# Designing a minibinder against an arrestin-like domain

The target is an arrestin-like N-terminal domain-containing protein, possibly just one domain of it.

Target sequence: MLSEIRLIEVSTSNIHFKHTPLKSGTNRGNFEAEIGEITVEAGKKLKSDEALSIIEITASPKVVGLSTTSDGAIHETFNLQFGLRLVFTYPDSIDLTPELLDENRWFFEYNVKIFFKTQCEQILKPTTIKNIELPFG

Starting binder sequence: MSLEEVLRFVIEFIDYMEMNIGNEKFGSKLEDKLFDLFYNYEGEEELSEEKILEIFEEAIREVFEEEGIAEEFAELFIKEVKKVARRVLRRIRR

Predicted complex (target, then binder):
């Protein structure tokens, strides 16, 4: 089944970014990242080739930068949220059951993790938060 | 890096990868392939970073092919793995 799957789109939407750096403190801090709920929709035919159907995967990931102020309070140095969308194709002849999707969930989730990392790095690249290294998971 | 150092790194990397991908069968196949390639390597006595990454790339492609996963996804995985591996290998060498 996976040998027939192709990735045709990776896109971001609704990018919300707020950057509030500490002026006199260190620029080093912690960050927290979460992908959030992953929604999977499958079965629509691809408009450009009706022999293919699509799997659409969406998530609303968030990355938050945190630093501790001199009095011990937690300061949010940045907050990045965006919509992430992946579109895969598969042959319409394949009966994509919920069981088959569950069996291959690891594959789709790994792609979401990779592109979450990639898109974050691209969005942050022109900022002073460049070189953030998100974990693989 | 000596062979012993590389094999220890492989074990740690596979443990990390299995936790993040959630597929132990895939992790075990990749580990076996990496051990086979590194253990039977007949080239230089010490392995350079570039040679280590070439062997990782070969192993990943072979496992993805054996699993019937399209080559484009192996290339995506290789790109990310090489970034992580490069960072860790350089940290060890310091």
């Amino acid at each position: 089944m996976l040998s027939e799957i192709r990735l045709i789109e990776v896109s971001t939407s609704n990018i919300h970014f707020k950057h509030t750096p500490l002026k006199s403190g260190t620029n080093r801090g912690n960050f927290e990242a979460e992908i959030g709920e992953i929604t999977v929709e499958a079965g629509k035919k691809l408009k450009s080739d009706e022999a293919l159907s699509i799997i659409e995967i969406t998530a609303s990931p968030k990355v938050v930068g945190l630093s501790t102020t001199s009095d011990g309070a937690i300061h949010e140095t940045f907050n990045l949220q965006f919509g992430l969308r992946l579109v895969f194709t598969y042959p319409d002849s394949i009966d994509l059951t919920p069981e088959l999707l569950d069996e291959n969930r690891w594959f789709f989730e790994y792609n979401v993790k990779i592109f979450f990392k990639t898109q974050c790095e691209q969005i942050l690249k022109p900022t002073t938060i460049k070189n953030i290294e998100l974990p693989f998971g | 890096m000596s062979l012993e150092e590389v094999l220890r790194f492989v074990i740690e990397f596979i443990d990390y990868m299995e936790m993040n991908i959630g597929n132990e069968k895939f992790g075990s196949k990749l580990e076996d392939k990496l051990f086979d390639l590194f253990y039977n390597y007949e080239g230089e006595e010490e392995l350079s970073e570039e040679k280590i990454l070439e062997i990782f790339e070969e192993a990943i492609r072979e496992v993805f092919e054996e699993e019937g996963i399209a080559e484009e996804f192996a290339e995506l995985f290789i790109k990310e793995v090489k970034k992580v591996a490069r960072r860790v290998l350089r940290r060890i060498r310091r």

Every effect on binding described here comes from a computed interface score rather than an experiment, and the structures are predictions too.

## 1. Ile69Lys + Ala70Val + Leu76Arg

This variant scored below the starting design. In the binder's loop before helix 4, Ile69 had packed on target Leu2 and Trp106, while Ala70 only grazed the target's N-terminal residues. Leu76, in helix 4, had rested on target Phe115.

The mutated binder could not be placed reliably on the target, so its contacts are unknown. Putting two positive charges against hydrophobic partners is a plausible cause, although no single mutation can be blamed.

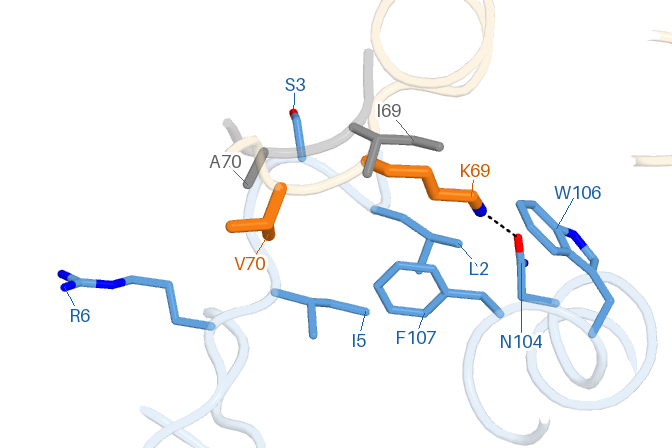
Ile69Lys and Ala70Val near target Leu2, Ser3 and Trp106, with old side chains in gray, new ones in orange and target residues in blue. Each close-up shows one of several predicted models, with close polar atoms joined by dashes; the text goes by what most predictions agree on, which may be fewer bonds.

## 2. Asn23Thr + Phe64Tyr + Glu72Ala

The score again favored the starting design. Binder Asn23, in a loop, had lain against target Trp106, and Phe64 in helix 3 had no lasting target contact. Glu72 in helix 4 had packed on target Arg6 and hydrogen-bonded to the backbone of Leu7.

Here too the predicted binding arrangement was uncertain. Alanine has no polar side chain to offer a backbone, which may have mattered, but the other mutations could also have contributed.

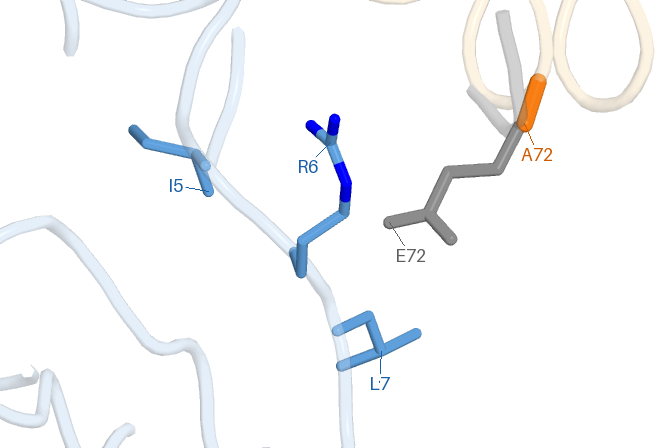
Glu72Ala beside target Ile5, Arg6 and Leu7.

## 3. Asn20Glu + Glu72Gln

This pair was predicted to boost binding and became the running best. At binder position 20 in helix 1, glutamate kept the backbone hydrogen bond to target Lys113 and the packing on Phe136. Packing on target Gly137 gave way to a hydrogen bond with its backbone.

Gln72 still hydrogen-bonded to the target's Leu7 backbone but packed on Leu7 instead of Arg6, which binder Ala70 now touched. A neutral amide can both donate and accept hydrogen bonds, which may suit this strand, though the credit belongs to the pair.

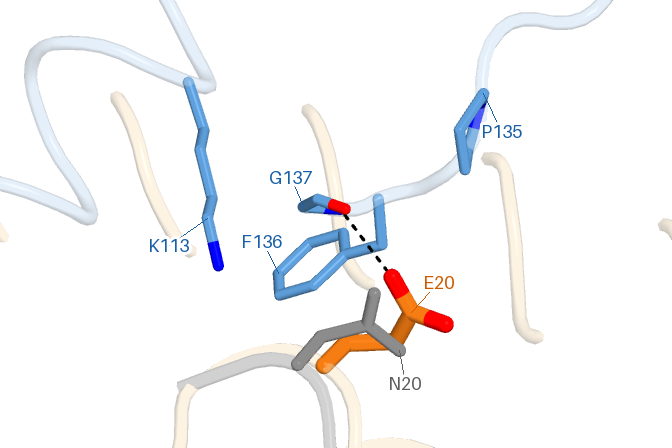
Asn20Glu with target Lys113, Phe136 and Gly137.

## 4. Ala70Asn

The mutation was predicted to be tolerated, scoring about level with the running best, and was not kept. This loop residue traded packing on target Arg6 for a hydrogen bond to the backbone of Ile5. Elsewhere, binder Tyr16 and Ile21 lost their packing on target Phe136, and binder Phe26 lost its packing on Trp106. Those losses may have offset the new bond.

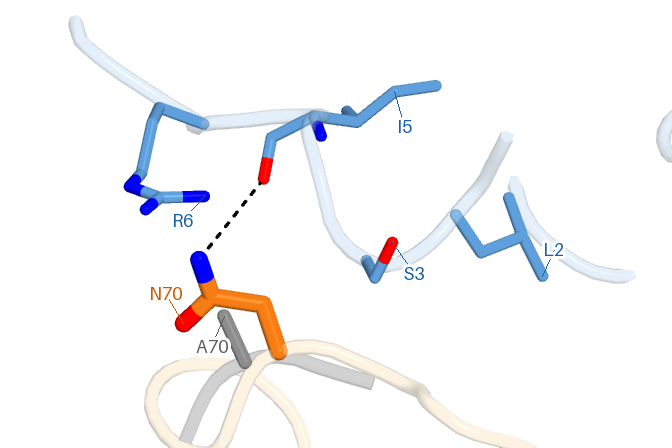
Ala70Asn near target Ser3, Ile5 and Arg6.

## 5. Ile21Ala + Arg87Trp

By the score, this variant was inferior to the running best. Binder Ile21 in helix 1 had packed on three target aromatics, Trp106, Tyr110 and Phe136, whereas the small alanine only brushed Trp106 and Lys113. In helix 4, Arg87 had formed a salt bridge with target Glu133, which tryptophan hardly reached. Either the lost hydrophobic bulk or the lost charge pair could explain the drop.

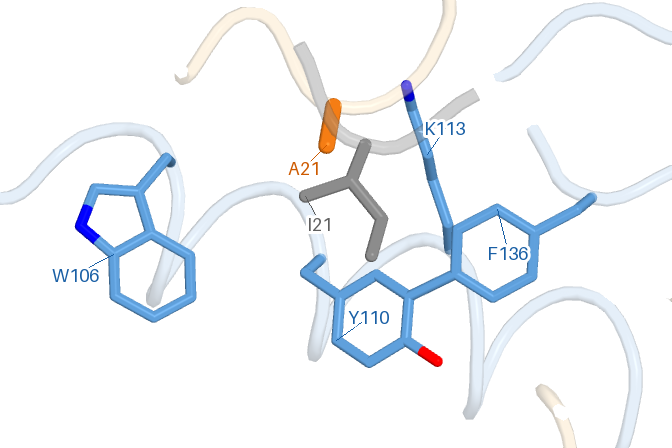
Ile21Ala among target Trp106, Tyr110, Lys113 and Phe136.

## 6. Phe77Trp

This mutation scored far above the running best and was carried forward. Binder Phe77 in helix 4 had packed on target Tyr110 and Phe136. Tryptophan spread across target Trp106, Phe107, Tyr110 and Ile114, and hydrogen-bonded to Asn111.

Binder Met17 also gained packing on target Tyr110, while binder Tyr16 and Ile21 left Phe136 and binder Ile69 left Trp106. The indole probably suits this site because it combines a broad hydrophobic face with an NH group able to reach a polar partner.

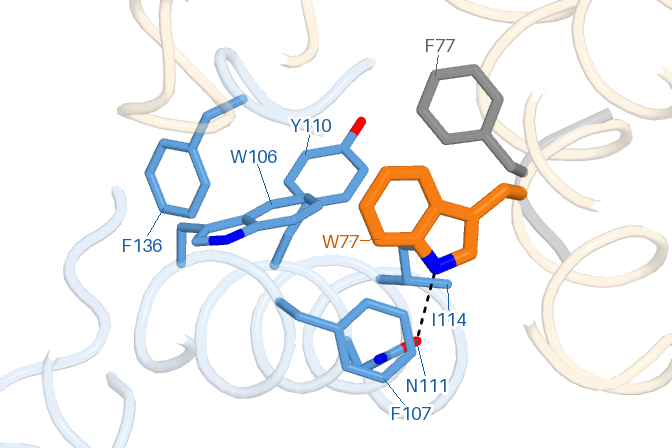
Phe77Trp with target Trp106, Phe107, Tyr110, Asn111 and Ile114.

## 7. Glu80Asn

Predicted binding diminished with this mutation. Binder Glu80 in helix 4 had packed on target Ile114 and Lys117 and formed a salt bridge with the lysine. Asparagine kept the Ile114 contact and hydrogen-bonded to target Tyr110, but lost the bridge.

An unfavorable approach between binder Arg87 and target Lys117 also disappeared. That the variant still fell behind suggests the negative charge at position 80 was valuable.

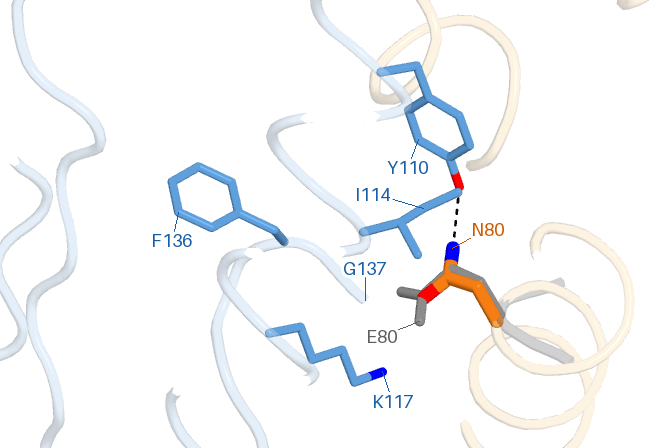
Glu80Asn beside target Tyr110, Ile114 and Lys117.

## 8. Glu5Leu + Ala70Asn + Val84Gln

The combination scored below the running best. Binder position 5 in helix 1 stayed clear of the target, and position 84 in helix 4 went from no stable contact to skimming target Lys117. Where Ala70 had simply packed on target Arg6, asparagine added hydrogen bonds to Arg6 and to the backbones of Leu2, Ser3 and Ile5.

Binder Gly68 and Trp77 also gained contacts, while Met17 lost its packing on target Tyr110. These changes do not readily explain the decline, and they show that extra hydrogen bonds need not raise the score.

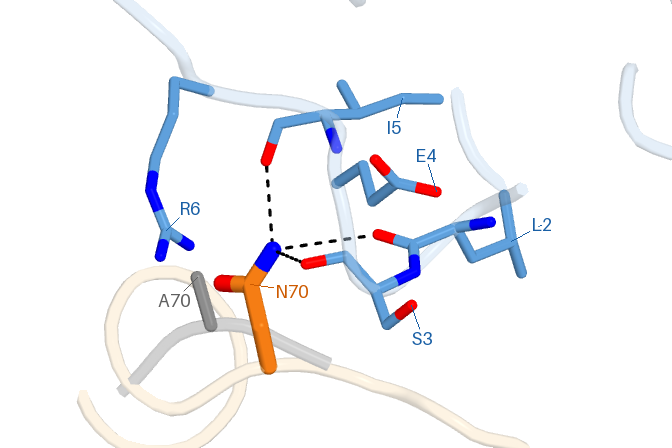
Ala70Asn with target Leu2, Ser3, Ile5 and Arg6.

## 9. Ala70Asn + Leu76Pro + Lys83Ser

These mutations were predicted to be advantageous, and all three entered the running best. Binder Asn70 packed on target Arg6, as alanine had. In helix 4, Pro76 retained leucine's contact with target Phe115 but not with Ile114. Ser83 gave up the salt bridge from Lys83 to target Glu121, and binder Lys79 took it over.

Binder Trp77 added packing on target Asn111, while binder Glu20 lost it on Phe136. Proline often distorts a helix, so a helpful shift in helix 4 is conceivable. Ala70Asn alone had been neutral in an earlier background, and neither of the other mutations was isolated.

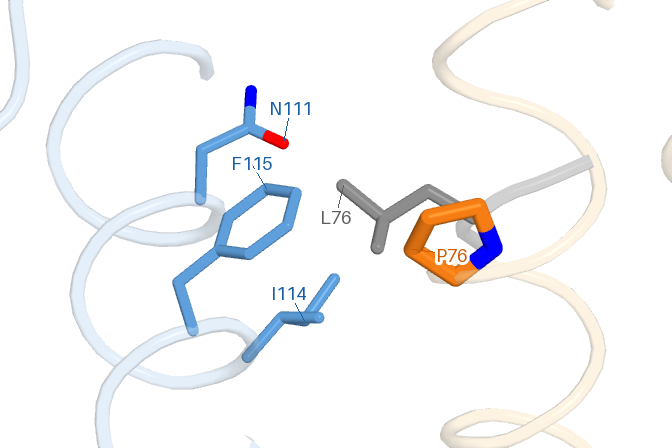
Leu76Pro near target Asn111, Ile114 and Phe115.

## 10. Glu80Leu

The mutation was predicted to be severely damaging. Leucine preserved binder Glu80's packing on target Tyr110, Ile114 and Lys117, but lost both the salt bridge to Lys117 and the hydrogen bond that glutamate made to Tyr110 in this background.

Packing alone therefore seems insufficient here. Asparagine, which was polar but uncharged, had suffered a smaller loss, although against a different running best.

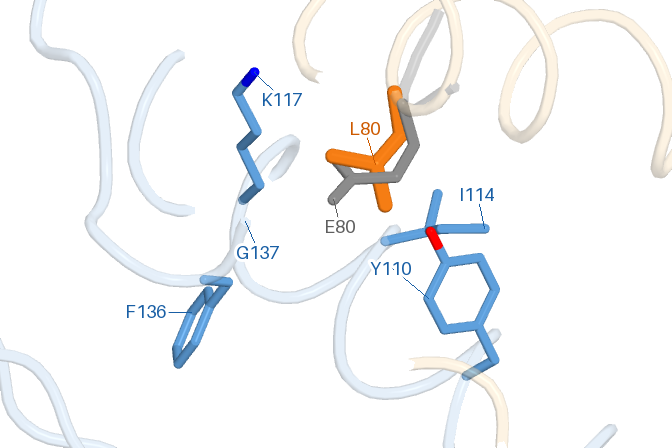
Glu80Leu against target Tyr110, Ile114 and Lys117.

## 11. Gln72Tyr

This variant scored far below the running best. Like glutamine, binder Tyr72 packed on target Leu7 and hydrogen-bonded to its backbone. The neighboring binder loop rearranged its contacts: Asn70 left target Arg6, and both Gly68 and Asn70 bonded to the backbone of Ser3. Binder Glu20 also regained target Phe136.

The bulky ring may have displaced the loop, but the contacts do not account for so large a loss.

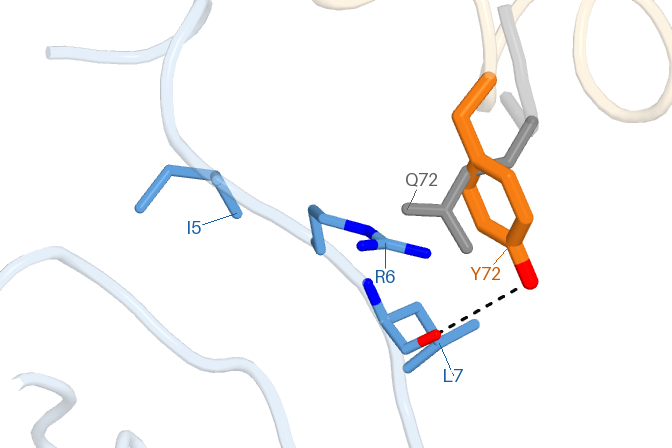
Gln72Tyr beside target Ile5, Arg6 and Leu7.

## 12. Phe26Met + Glu67Asp

The pair was inferior by the score. Methionine at binder position 26 in helix 2 still packed on target Trp106, and position 67 in helix 3 remained only marginally in touch with target Ser3.

The differences lay elsewhere. Binder Trp77 lost packing on target Trp106, and binder Met17 and Glu80 lost it on Tyr110, despite new contacts for Glu20 and Gln72. Replacing a rigid ring with a flexible chain may have loosened the aromatic cluster, although an effect of Asp67 cannot be excluded.

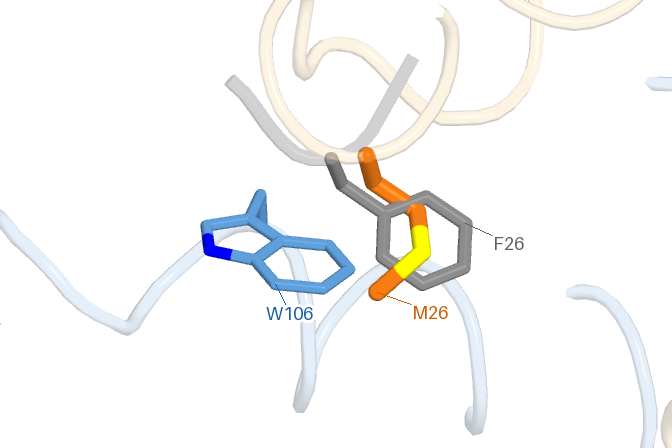
Phe26Met next to target Trp106.

## 13. Ile21Phe + Gln72Glu + Trp77Tyr

Together these were predicted to diminish binding greatly. Binder Phe21 kept target Tyr110 but exchanged Trp106 for Lys113. Glu72 retained the hydrogen bond to the target's Leu7 backbone without the packing. Tyr77 contacted only target Tyr110, through packing and a backbone hydrogen bond, abandoning tryptophan's broad footprint and its bond to Asn111.

Binder Met17, Pro76 and Lys79 lost contacts as well. Given variant 6, removing the tryptophan was probably a major cause.

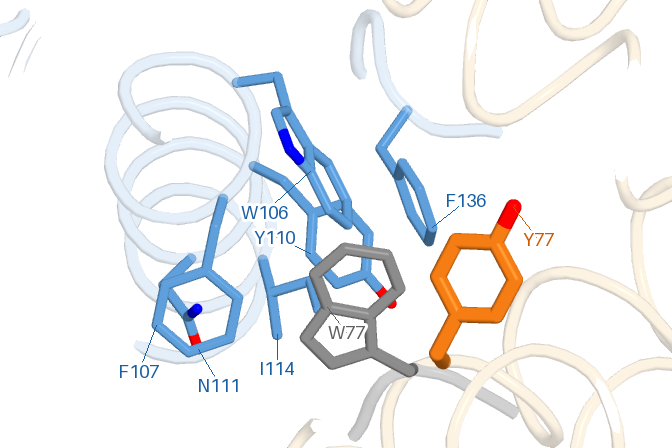
Trp77Tyr among target Trp106, Phe107, Tyr110, Asn111 and Ile114.

## 14. Val6Thr + Tyr16Ile + Ile21Val

The score was essentially unchanged, and the running best stayed in place. All three positions lie in binder helix 1. Position 6 had no persistent target contact before or after, and Ile16 gave up tyrosine's packing on target Gly137. Val21 preserved isoleucine's contacts with target Trp106 and Tyr110.

Unless the effects canceled, the Tyr16 contact was dispensable and a slightly smaller branched side chain sufficed at position 21.

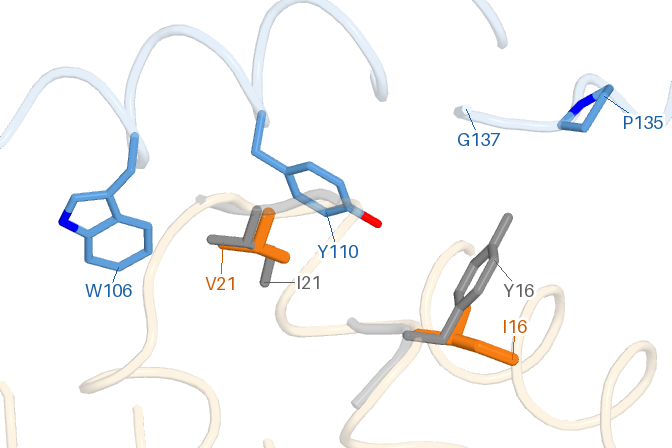
Ile21Val and Tyr16Ile with target Trp106, Tyr110 and Gly137.

## 15. Phe26Tyr

Predicted binding fell sharply. Both rings packed on target Trp106 from binder helix 2, so the contacts offer no explanation. Tyrosine differs only by a hydroxyl group, which may be costly to bury or awkward to fit in this hydrophobic neighborhood.

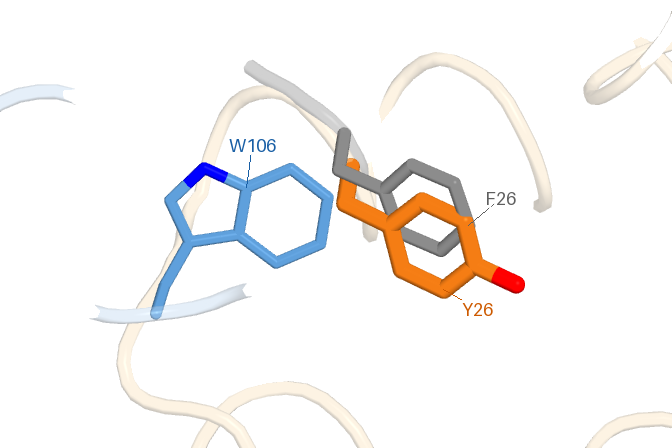
Phe26Tyr next to target Trp106.

## 16. Pro76Trp + Arg87Thr + Arg90Tyr

This set of helix 4 mutations scored below the running best. Binder Trp76 kept proline's packing on target Phe115 and also reached Leu7. Binder Arg87 had packed on target Gly137 and hydrogen-bonded to its backbone, while lying close to the like-charged Lys117. Threonine lost all of this and only grazed target Glu133.

Binder Tyr90 made no stable contact, forfeiting arginine's salt bridge to target Glu133. The polar losses may have outweighed the added packing, but the tryptophan's own effect is unknown.

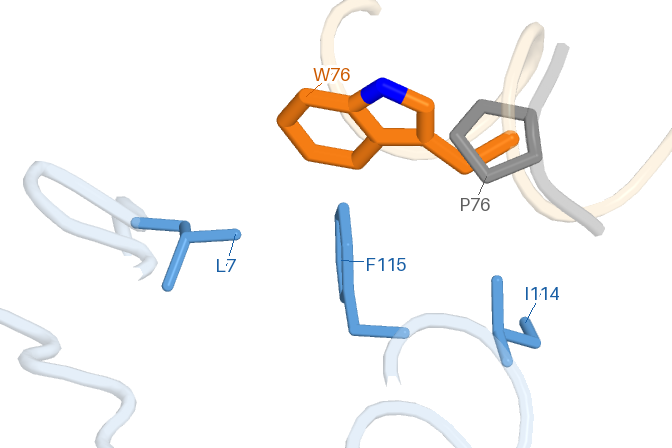
Pro76Trp near target Leu7, Ile114 and Phe115.

## 17. Tyr16Trp + Asn70Gln + Gln72Glu

This variant was far inferior by the score. Binder Trp16 lost tyrosine's contact with target Gly137, while Gln70 packed on target Arg6 as asparagine had. Glu72 lost the hydrogen bond to the target's Leu7 backbone and scarcely touched that residue. Binder Met17 and Glu80 also stopped packing on target Tyr110.

Both variants that restored Glu72 fell steeply, which is consistent with a preference for the amide, though each carried other mutations.

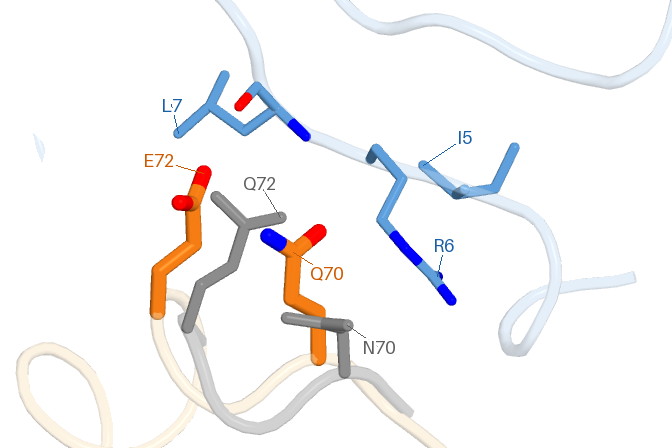
Asn70Gln and Gln72Glu beside target Ile5, Arg6 and Leu7.

## The best design

Variant 9 was the best overall, scoring far above the start with a confidently predicted interface. It carried Asn20Glu + Ala70Asn + Glu72Gln + Leu76Pro + Phe77Trp + Lys83Ser.

Final binder sequence: MSLEEVLRFVIEFIDYMEMEIGNEKFGSKLEDKLFDLFYNYEGEEELSEEKILEIFEEAIREVFEEEGINEQFAEPWIKEVKSVARRVLRRIRR

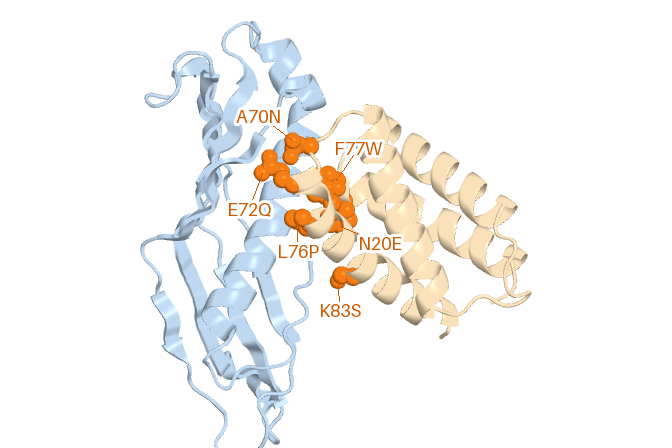
The final complex, with the target in pale blue, the binder in pale orange and side chains that differ from the start as orange spheres.

## What the target wants from a binder

The predictions favored a hydrophobic center built on binder helix 4. Tryptophan at position 77 gave the clearest single gain, covering the target helix from Trp106 to Ile114 and hydrogen-bonding to Asn111. Binder Phe73 packed on target Ile5, Arg6, Leu7, Phe88, Phe107 and Asn111, although its importance was never tested by mutation. Around target Trp106 and Tyr110, the favored binder residues were phenylalanine at 26 and isoleucine or valine at 21.

At the edges, the predictions favored matched polar groups. The strongest case was binder Glu80, paired with target Lys117 and Tyr110. Binder Gln72 suited the target's Leu7 backbone, and binder Lys79 and Arg90 complemented target Glu121 and Glu133. Glu20, Asn70, Pro76 and Ser83 helped only as members of combinations, so their individual value remained uncertain.

The changes most clearly disfavored were neutral replacements for Glu80 and tyrosine at binder position 26 or 72. With less certainty, the predictions also argued against positive charges at 69 and 76, alanine or phenylalanine at 21, glutamate at 72, tyrosine at 77 and removal of the arginines at 87 and 90.